A nanobody against a halobacterial output domain

A single arginine, set in a loop, supplies the only positively charged side chain at the binding site considered here. It belongs to a halobacterial output domain-containing protein from Haloferax (the sequence may be just one domain), and the binder is a 125-residue nanobody. Every structure and every gain or loss in binding described here is computed, and none is measured.

The target sequence is: MPESTSQHKVPPQHGVSAAVVRAVADREGVDPTDLNPQLYDAIDPDALDTLLSATSTDARSSVTVVFEYAGYDIVVGSDGTLAVN

The starting nanobody is: QVQLQESGGGTVQPGGSLKLSCSAAPEIADSIESMGWFRQAPGQEREFVAGILGGNRAKYYADSVKGRFTISRDNAMNAVYLQMNSVKAEDTAVYYCAADEEYLYFDNYDPPDYWGQGTQVTVSS

Predicted complex (target, then binder):
Amino acid sequence: MPESTSQHKVPPQHGVSAAVVRAVADREGVDPTDLNPQLYDAIDPDALDTLLSATSTDARSSVTVVFEYAGYDIVVGSDGTLAVN
Amino acid sequence: QVQLQESGGGTVQPGGSLKLSCSAAPEIADSIESMGWFRQAPGQEREFVAGILGGNRAKYYADSVKGRFTISRDNAMNAVYLQMNSVKAEDTAVYYCAADEEYLYFDNYDPPDYWGQGTQVTVSS
Repeated sequence: MPESTSQHKVPPQHGVSAAVVRAVADREGVDPTDLNPQLYDAIDPDALDTLLSATSTDARSSVTVVFEYAGYDIVVGSDGTLAVN
Repeated sequence: QVQLQESGGGTVQPGGSLKLSCSAAPEIADSIESMGWFRQAPGQEREFVAGILGGNRAKYYADSVKGRFTISRDNAMNAVYLQMNSVKAEDTAVYYCAADEEYLYFDNYDPPDYWGQGTQVTVSS
């Protein structure tokens, strides 16, 4: 099963919030545990994960979430795509 | 007993713009964490359009309206707005304001805590 061809920010435990933190930490050049500010200061991580989790199996539920975090504009789609701008 | 009150619906030409507004009654305003919009065209299921969490912290959009519609919230007035730009014929629907004590789910299975009465938007040439 060729998972390496996916868009890639697909969280292994259905956690989009972990993927966001990782992507921003990579842009900052720090370990995720050292990242400031914390994601919860910008958005409830559980709310983000819930909005984008298993509902992606419903084609009518294609949704994009947009928020600012750590000075970046974050765009996350229900298809698992993630942009850090 | 109106808990959410919509306004701003009407007729607009394709490619035009329209702004919808919704106010939350004082009785529910302190318990609302999210507000947003759904729409229902004749003969169709009601579908999610856009939502906003934690004041203005996060906005989320159905992909069918992304880039054309913008949601915003005025926390002092307990109001939410939907700026509809570049409207298309398929945007014709009754638009319902919705609010929730946590967050608005974008499928119809888990409905919001509060609903408005709806306001008609008609896109016609």

Numbering runs sequentially along each chain, without an antibody numbering scheme. The arginine is the target's R60, which forms a salt bridge with the binder's framework residue E45. Nearby, the backbones of the binder's K59, Y61 and D63 hydrogen bond to those of the target's V66, T64 and S62, much as strands pair in a sheet. The binder's CDR2 loop reaches the target's D41, I43, L51 and V65, while its CDR3 loop lies along the helix bearing A47, T50, L51 and T55. All replacements are in the binder, and each is made in, and compared with, the best design so far.

The first variant is R57F, in CDR2, where the arginine hydrogen bonds to the backbone of the target's D41. It comes out far behind in the prediction, with no reliable placement of the binder. A plausible reason is that a rigid, nonpolar ring sits poorly beside an exposed backbone and an acidic side chain.

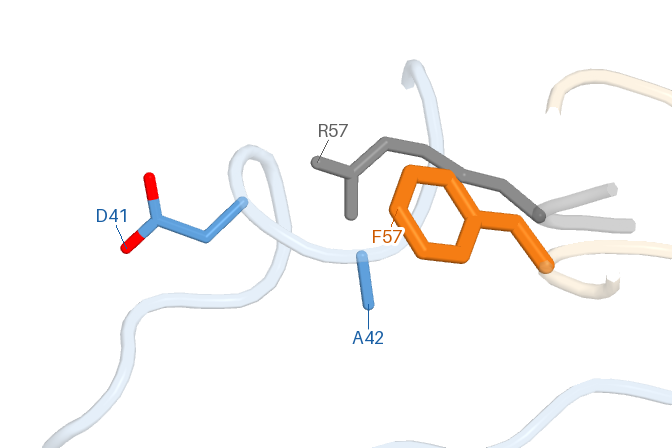
R57F is shown near the target's D41 and A42, with the old side chain gray, the new one orange and target residues blue. These views use one predicted model apiece and draw its polar contacts as dashes; only those that persist from model to model count as bonds in the text.

N108Y replaces a CDR3 asparagine that has no lasting contact with the target. The prediction puts it about level. The tyrosine finds no steady partner either, so this position probably contributes little. Elsewhere, the binder's K66 gains a hydrogen bond to the target's T64, without evident benefit, and N108 stays.

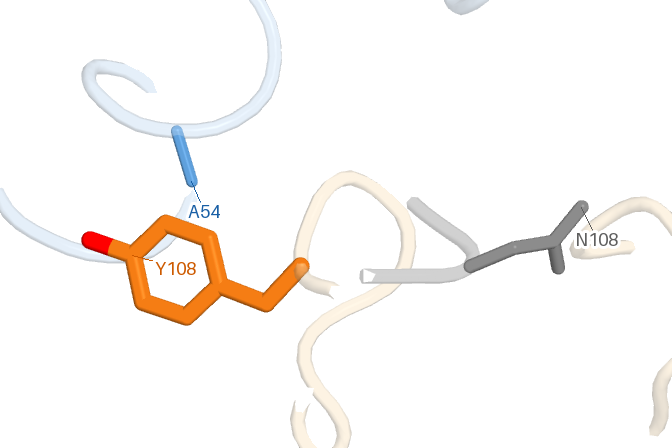
N108Y is shown near the target's A54, with the old binder laid onto the new pose.

Y103I changes a CDR3 tyrosine that rests against the target's A47. This variant comes out behind in the prediction, and its position on the target is uncertain. Isoleucine is hydrophobic, but it branches right beside the backbone, which may strain the loop or fit the helix surface badly.

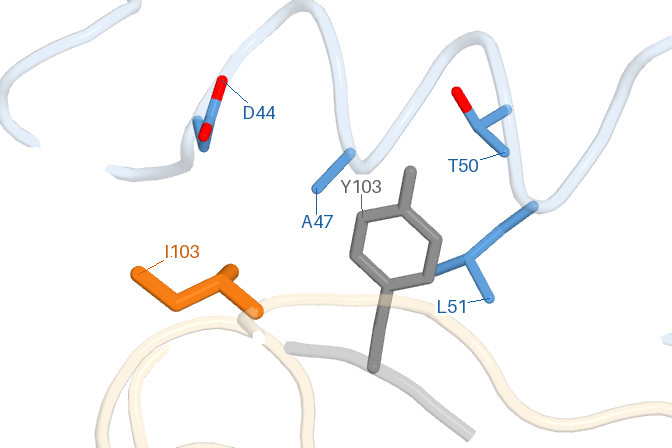
Y103I, laid onto the earlier design's pose, is shown with the target's D44, A47, T50 and L51.

R57Y puts a ring with a hydroxyl in place of the arginine that bonds to the target's D41 backbone. In the prediction it falls far behind. No dependable binding arrangement emerges, which suggests that a polar tip does not make up for an awkwardly bulky ring.

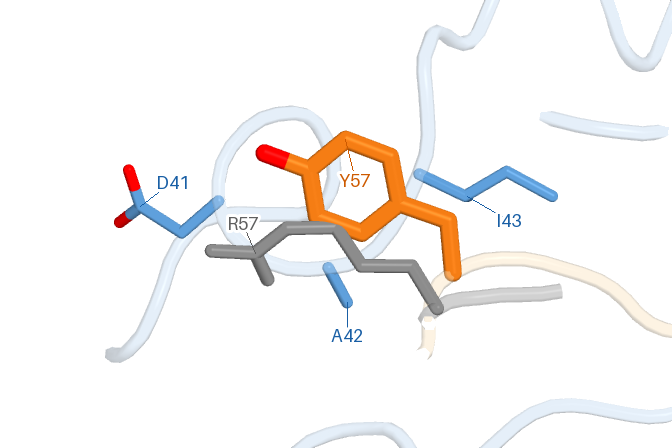
R57Y is shown with the target's D41, A42 and I43.

A58R lengthens the neighboring CDR2 residue, an alanine nestled against the target's I43. The result lands far behind in the prediction. There is no trustworthy pose to inspect, but a long, charged side chain probably cannot fit a nonpolar spot where a methyl group already reaches the target.

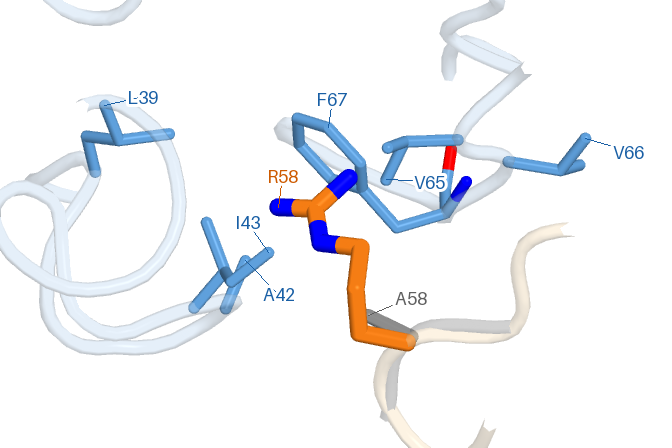
A58R, laid onto the earlier design's pose, is shown with target residues including A42, I43 and F67.

A58Y offers the target's I43 an uncharged ring instead of that methyl group. It too comes out far behind in the prediction, and the complex is again poorly defined. Size is the likely common problem, since the adjacent binder residue, K59, must stay close enough to pair with the target's backbone.

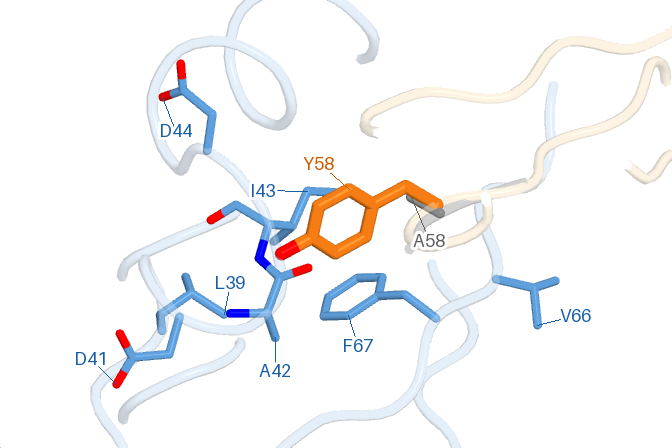
A58Y, laid onto the earlier design's pose, is shown with target residues including I43, V66 and F67.

Y60H alters the binder's CDR2 tyrosine that lies across the target's L51 and V65, spanning helix and strand. The prediction places this variant far behind and cannot settle on how it binds. Histidine keeps a ring, but a smaller, more polar one that presumably covers these hydrophobic side chains less well.

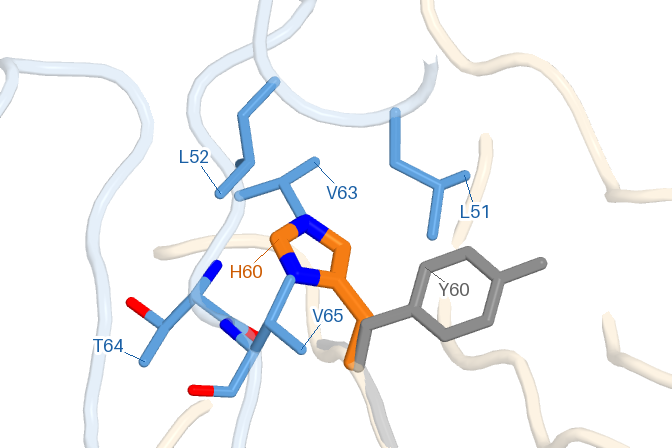
Y60H, laid onto the earlier design's pose, is shown with target residues including L51 and V65.

Y60D trades the same tyrosine, on the target's L51 and V65, for a short acid. It ends up far behind in the prediction, without a convincing pose. Aspartate would lose the packing and pay to bury a charge against nonpolar groups.

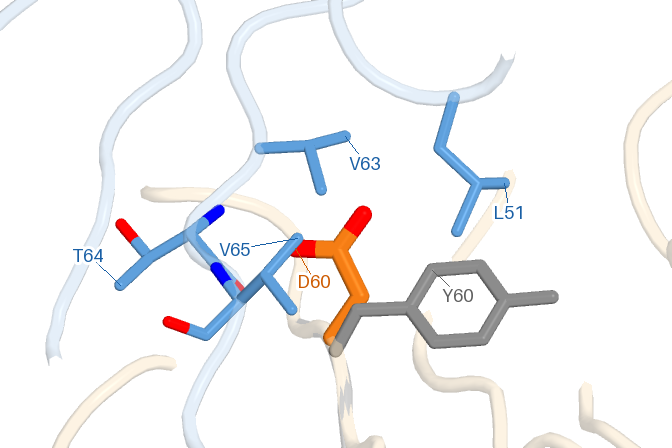
Y60D, laid onto the earlier design's pose, is shown with the target's L51, V63, T64 and V65.

R57L substitutes an aliphatic side chain for the arginine bonded to the target's D41 backbone. Here the prediction leaves the variant far behind, its docking unresolved. Leucine has no ring, so the difficulty may be bulky, largely nonpolar groups in general. The starting design remains the best design so far.

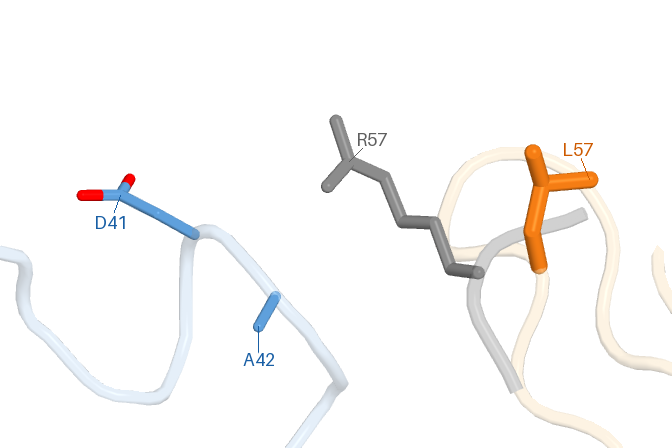
R57L, laid onto the earlier design's pose, is shown with the target's D41 and A42.

F106P replaces a CDR3 phenylalanine that presses on the target's L51, T55, S61 and V63. The variant comes out ahead in the prediction and becomes the best design so far. Proline keeps only the contacts with S61 and V63, and the binder's K66 gains a hydrogen bond to the target's T64. That bond also appears with N108Y, to no advantage, so the contacts do not explain the gain. Proline restricts the backbone and may hold CDR3 in a suitable shape, or may simply crowd the surface less.

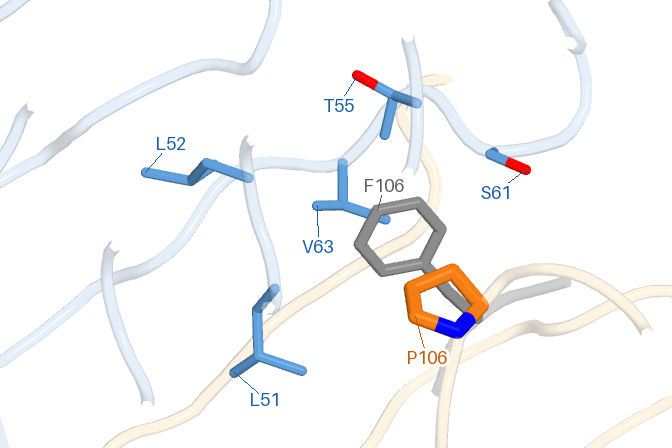
F106P is shown with the target's L51, L52, T55, S61 and V63.

With P106 carried forward, Y60N puts a neutral amide where the binder's tyrosine covers the target's L51 and V65. It comes out far behind in the prediction, and no pose can be relied on. Because asparagine is uncharged, the loss of a broad nonpolar face seems enough to cause the drop.

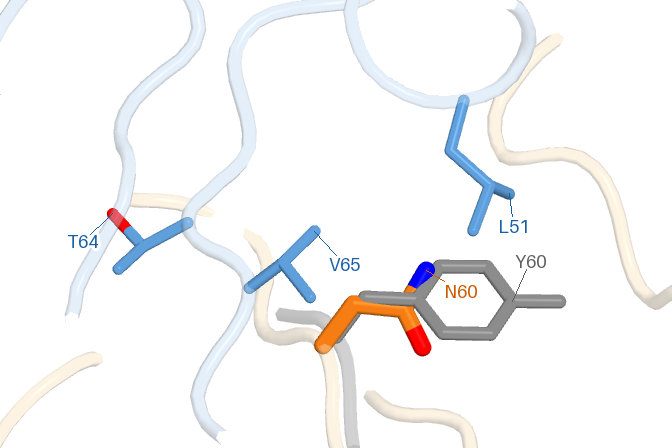
Y60N is shown with the target's L51, T64 and V65.

Y60D is now made alongside P106, again removing the ring from the target's L51 and V65. Once more it is far behind in the prediction, with the binder's placement in doubt. The altered CDR3 evidently does not compensate for that packing.

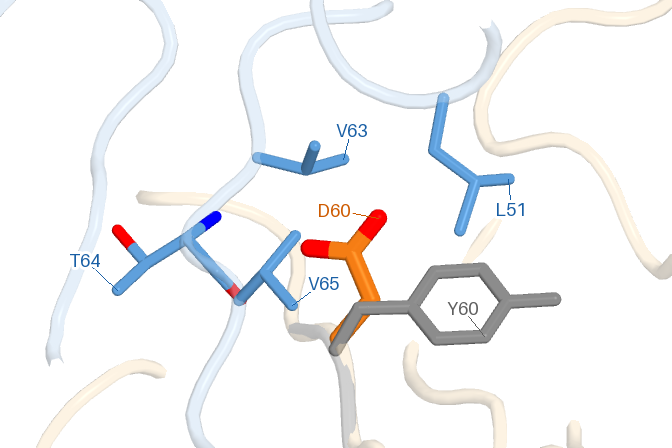
Y60D in the P106 design, laid onto the earlier pose, is shown with the target's L51, V63, T64 and V65.

Y103F removes the hydroxyl from a tyrosine that, in the best design so far, both touches the target's A47 and hydrogen bonds to its D44. The two designs come out about even in the prediction. Phenylalanine keeps the A47 contact and loses the hydrogen bond, which therefore appears dispensable. The replacement is not kept.

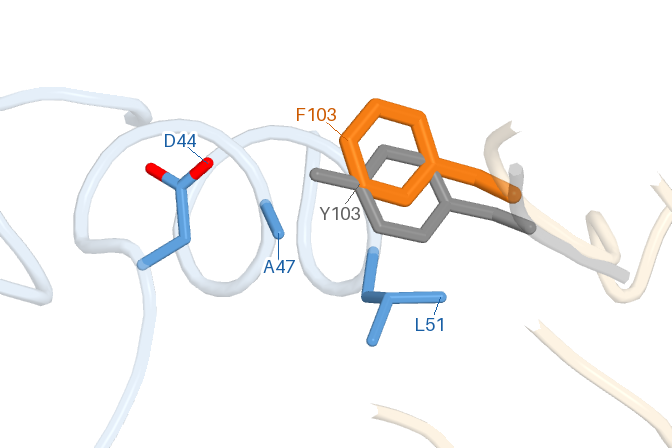
Y103F is shown with the target's D44, A47 and L51.

R57G strips the side chain from an arginine that, in the P106 design, only grazes the target's V66. The prediction shows no real change, and R57 is retained. Glycine makes no persistent contact, so the arginine seems unnecessary here. The earlier losses at this position may reflect the bulk that was added more than the bond that was removed, though those variants also lacked P106.

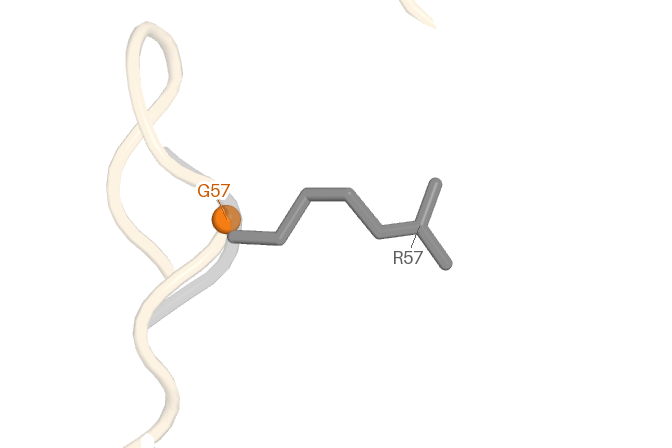
R57G is shown with no target residue close enough to be drawn.

D107F changes a CDR3 aspartate that just brushes the target's A54 and S61. It comes out neither ahead nor behind in the prediction. The phenylalanine only skims S61, probably too far out to bury much surface. The binder's R57 now packs against the target's A42, and its P106 against L51, but with no net gain D107 stays.

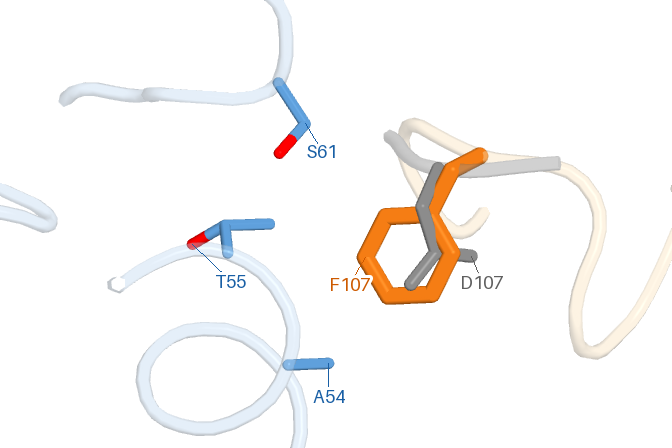
D107F is shown with the target's A54, T55 and S61.

P106D exchanges the proline resting on the target's S61 and V63 for an acid. This one falls behind in the prediction. The aspartate loses that packing and sits close to the target's D58, so repulsion between like charges is a likely cause, perhaps along with a looser loop. P106 is kept.

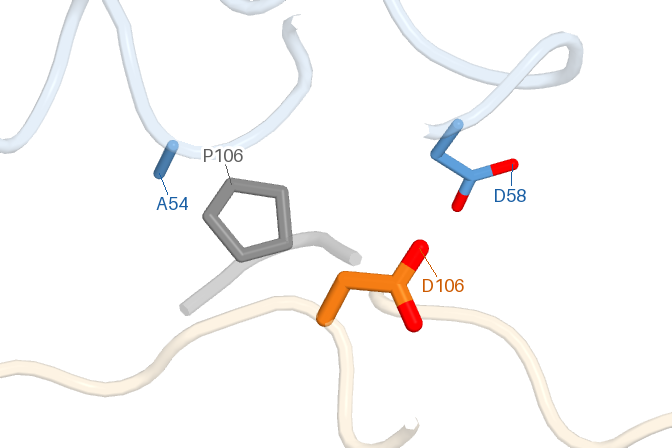
P106D is shown with the target's A54 and D58, with the old binder laid onto the new pose.

Y103L replaces the tyrosine that bonds to the target's D44 and leans on its A47. In the prediction it comes out ahead, making it the best design so far. Leucine gives up the hydrogen bond but packs against A47, T50 and L51, and the binder's P106 now reaches the target's L51 too. Leucine branches one carbon farther out than isoleucine, which may let it settle against the helix where neither isoleucine nor a flat ring fits as well. Isoleucine, however, was tried only without P106.

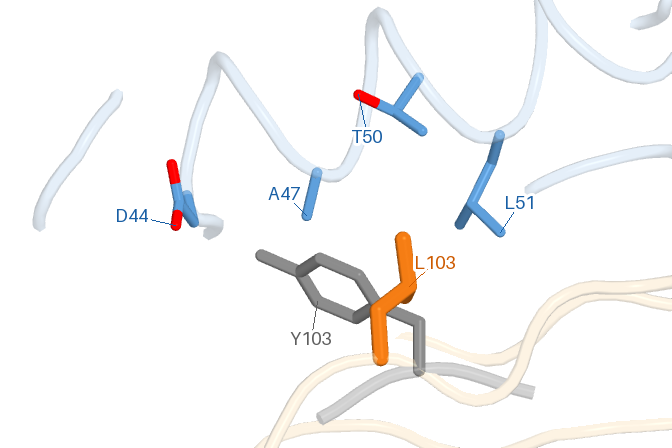
Y103L is shown with the target's D44, A47, T50 and L51.

The best design overall is Y103L/F106P. It comes out far ahead of the start in the prediction, although its modelled interface is only moderately confident. It keeps the backbone pairing and the salt bridge, and the binder's Y109 also hydrogen bonds to the target's R60.

Its sequence is: QVQLQESGGGTVQPGGSLKLSCSAAPEIADSIESMGWFRQAPGQEREFVAGILGGNRAKYYADSVKGRFTISRDNAMNAVYLQMNSVKAEDTAVYYCAADEELLYPDNYDPPDYWGQGTQVTVSS

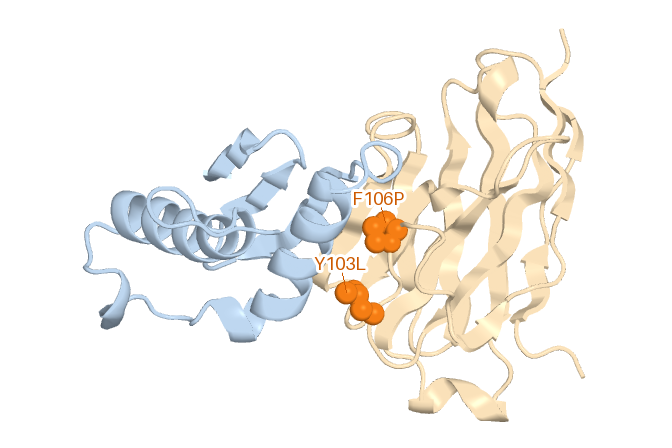
The whole final complex is shown with the target pale blue, the binder pale orange and the side chains that differ from the start as orange spheres.

The predictions favor a binder that covers the target's hydrophobic patch around L51, V63 and V65 with closely fitting side chains. On the binder, that means tyrosine at 60 across helix and strand, a small residue such as alanine at 58 against the target's I43, leucine at 103 along the helix, and proline at 106. The backbone pairing with the target's S62, T64 and V66 and the salt bridge to its R60 are present in both the starting and final models, though no replacement tests them directly. Binder position 57 accepts arginine or glycine, while the aromatic replacements at 107 and 108 make little difference. The predictions disfavor bulky nonpolar or aromatic residues at 57, large ones at 58, smaller polar ones at 60, isoleucine at 103, and an acid at 106, near the target's D58.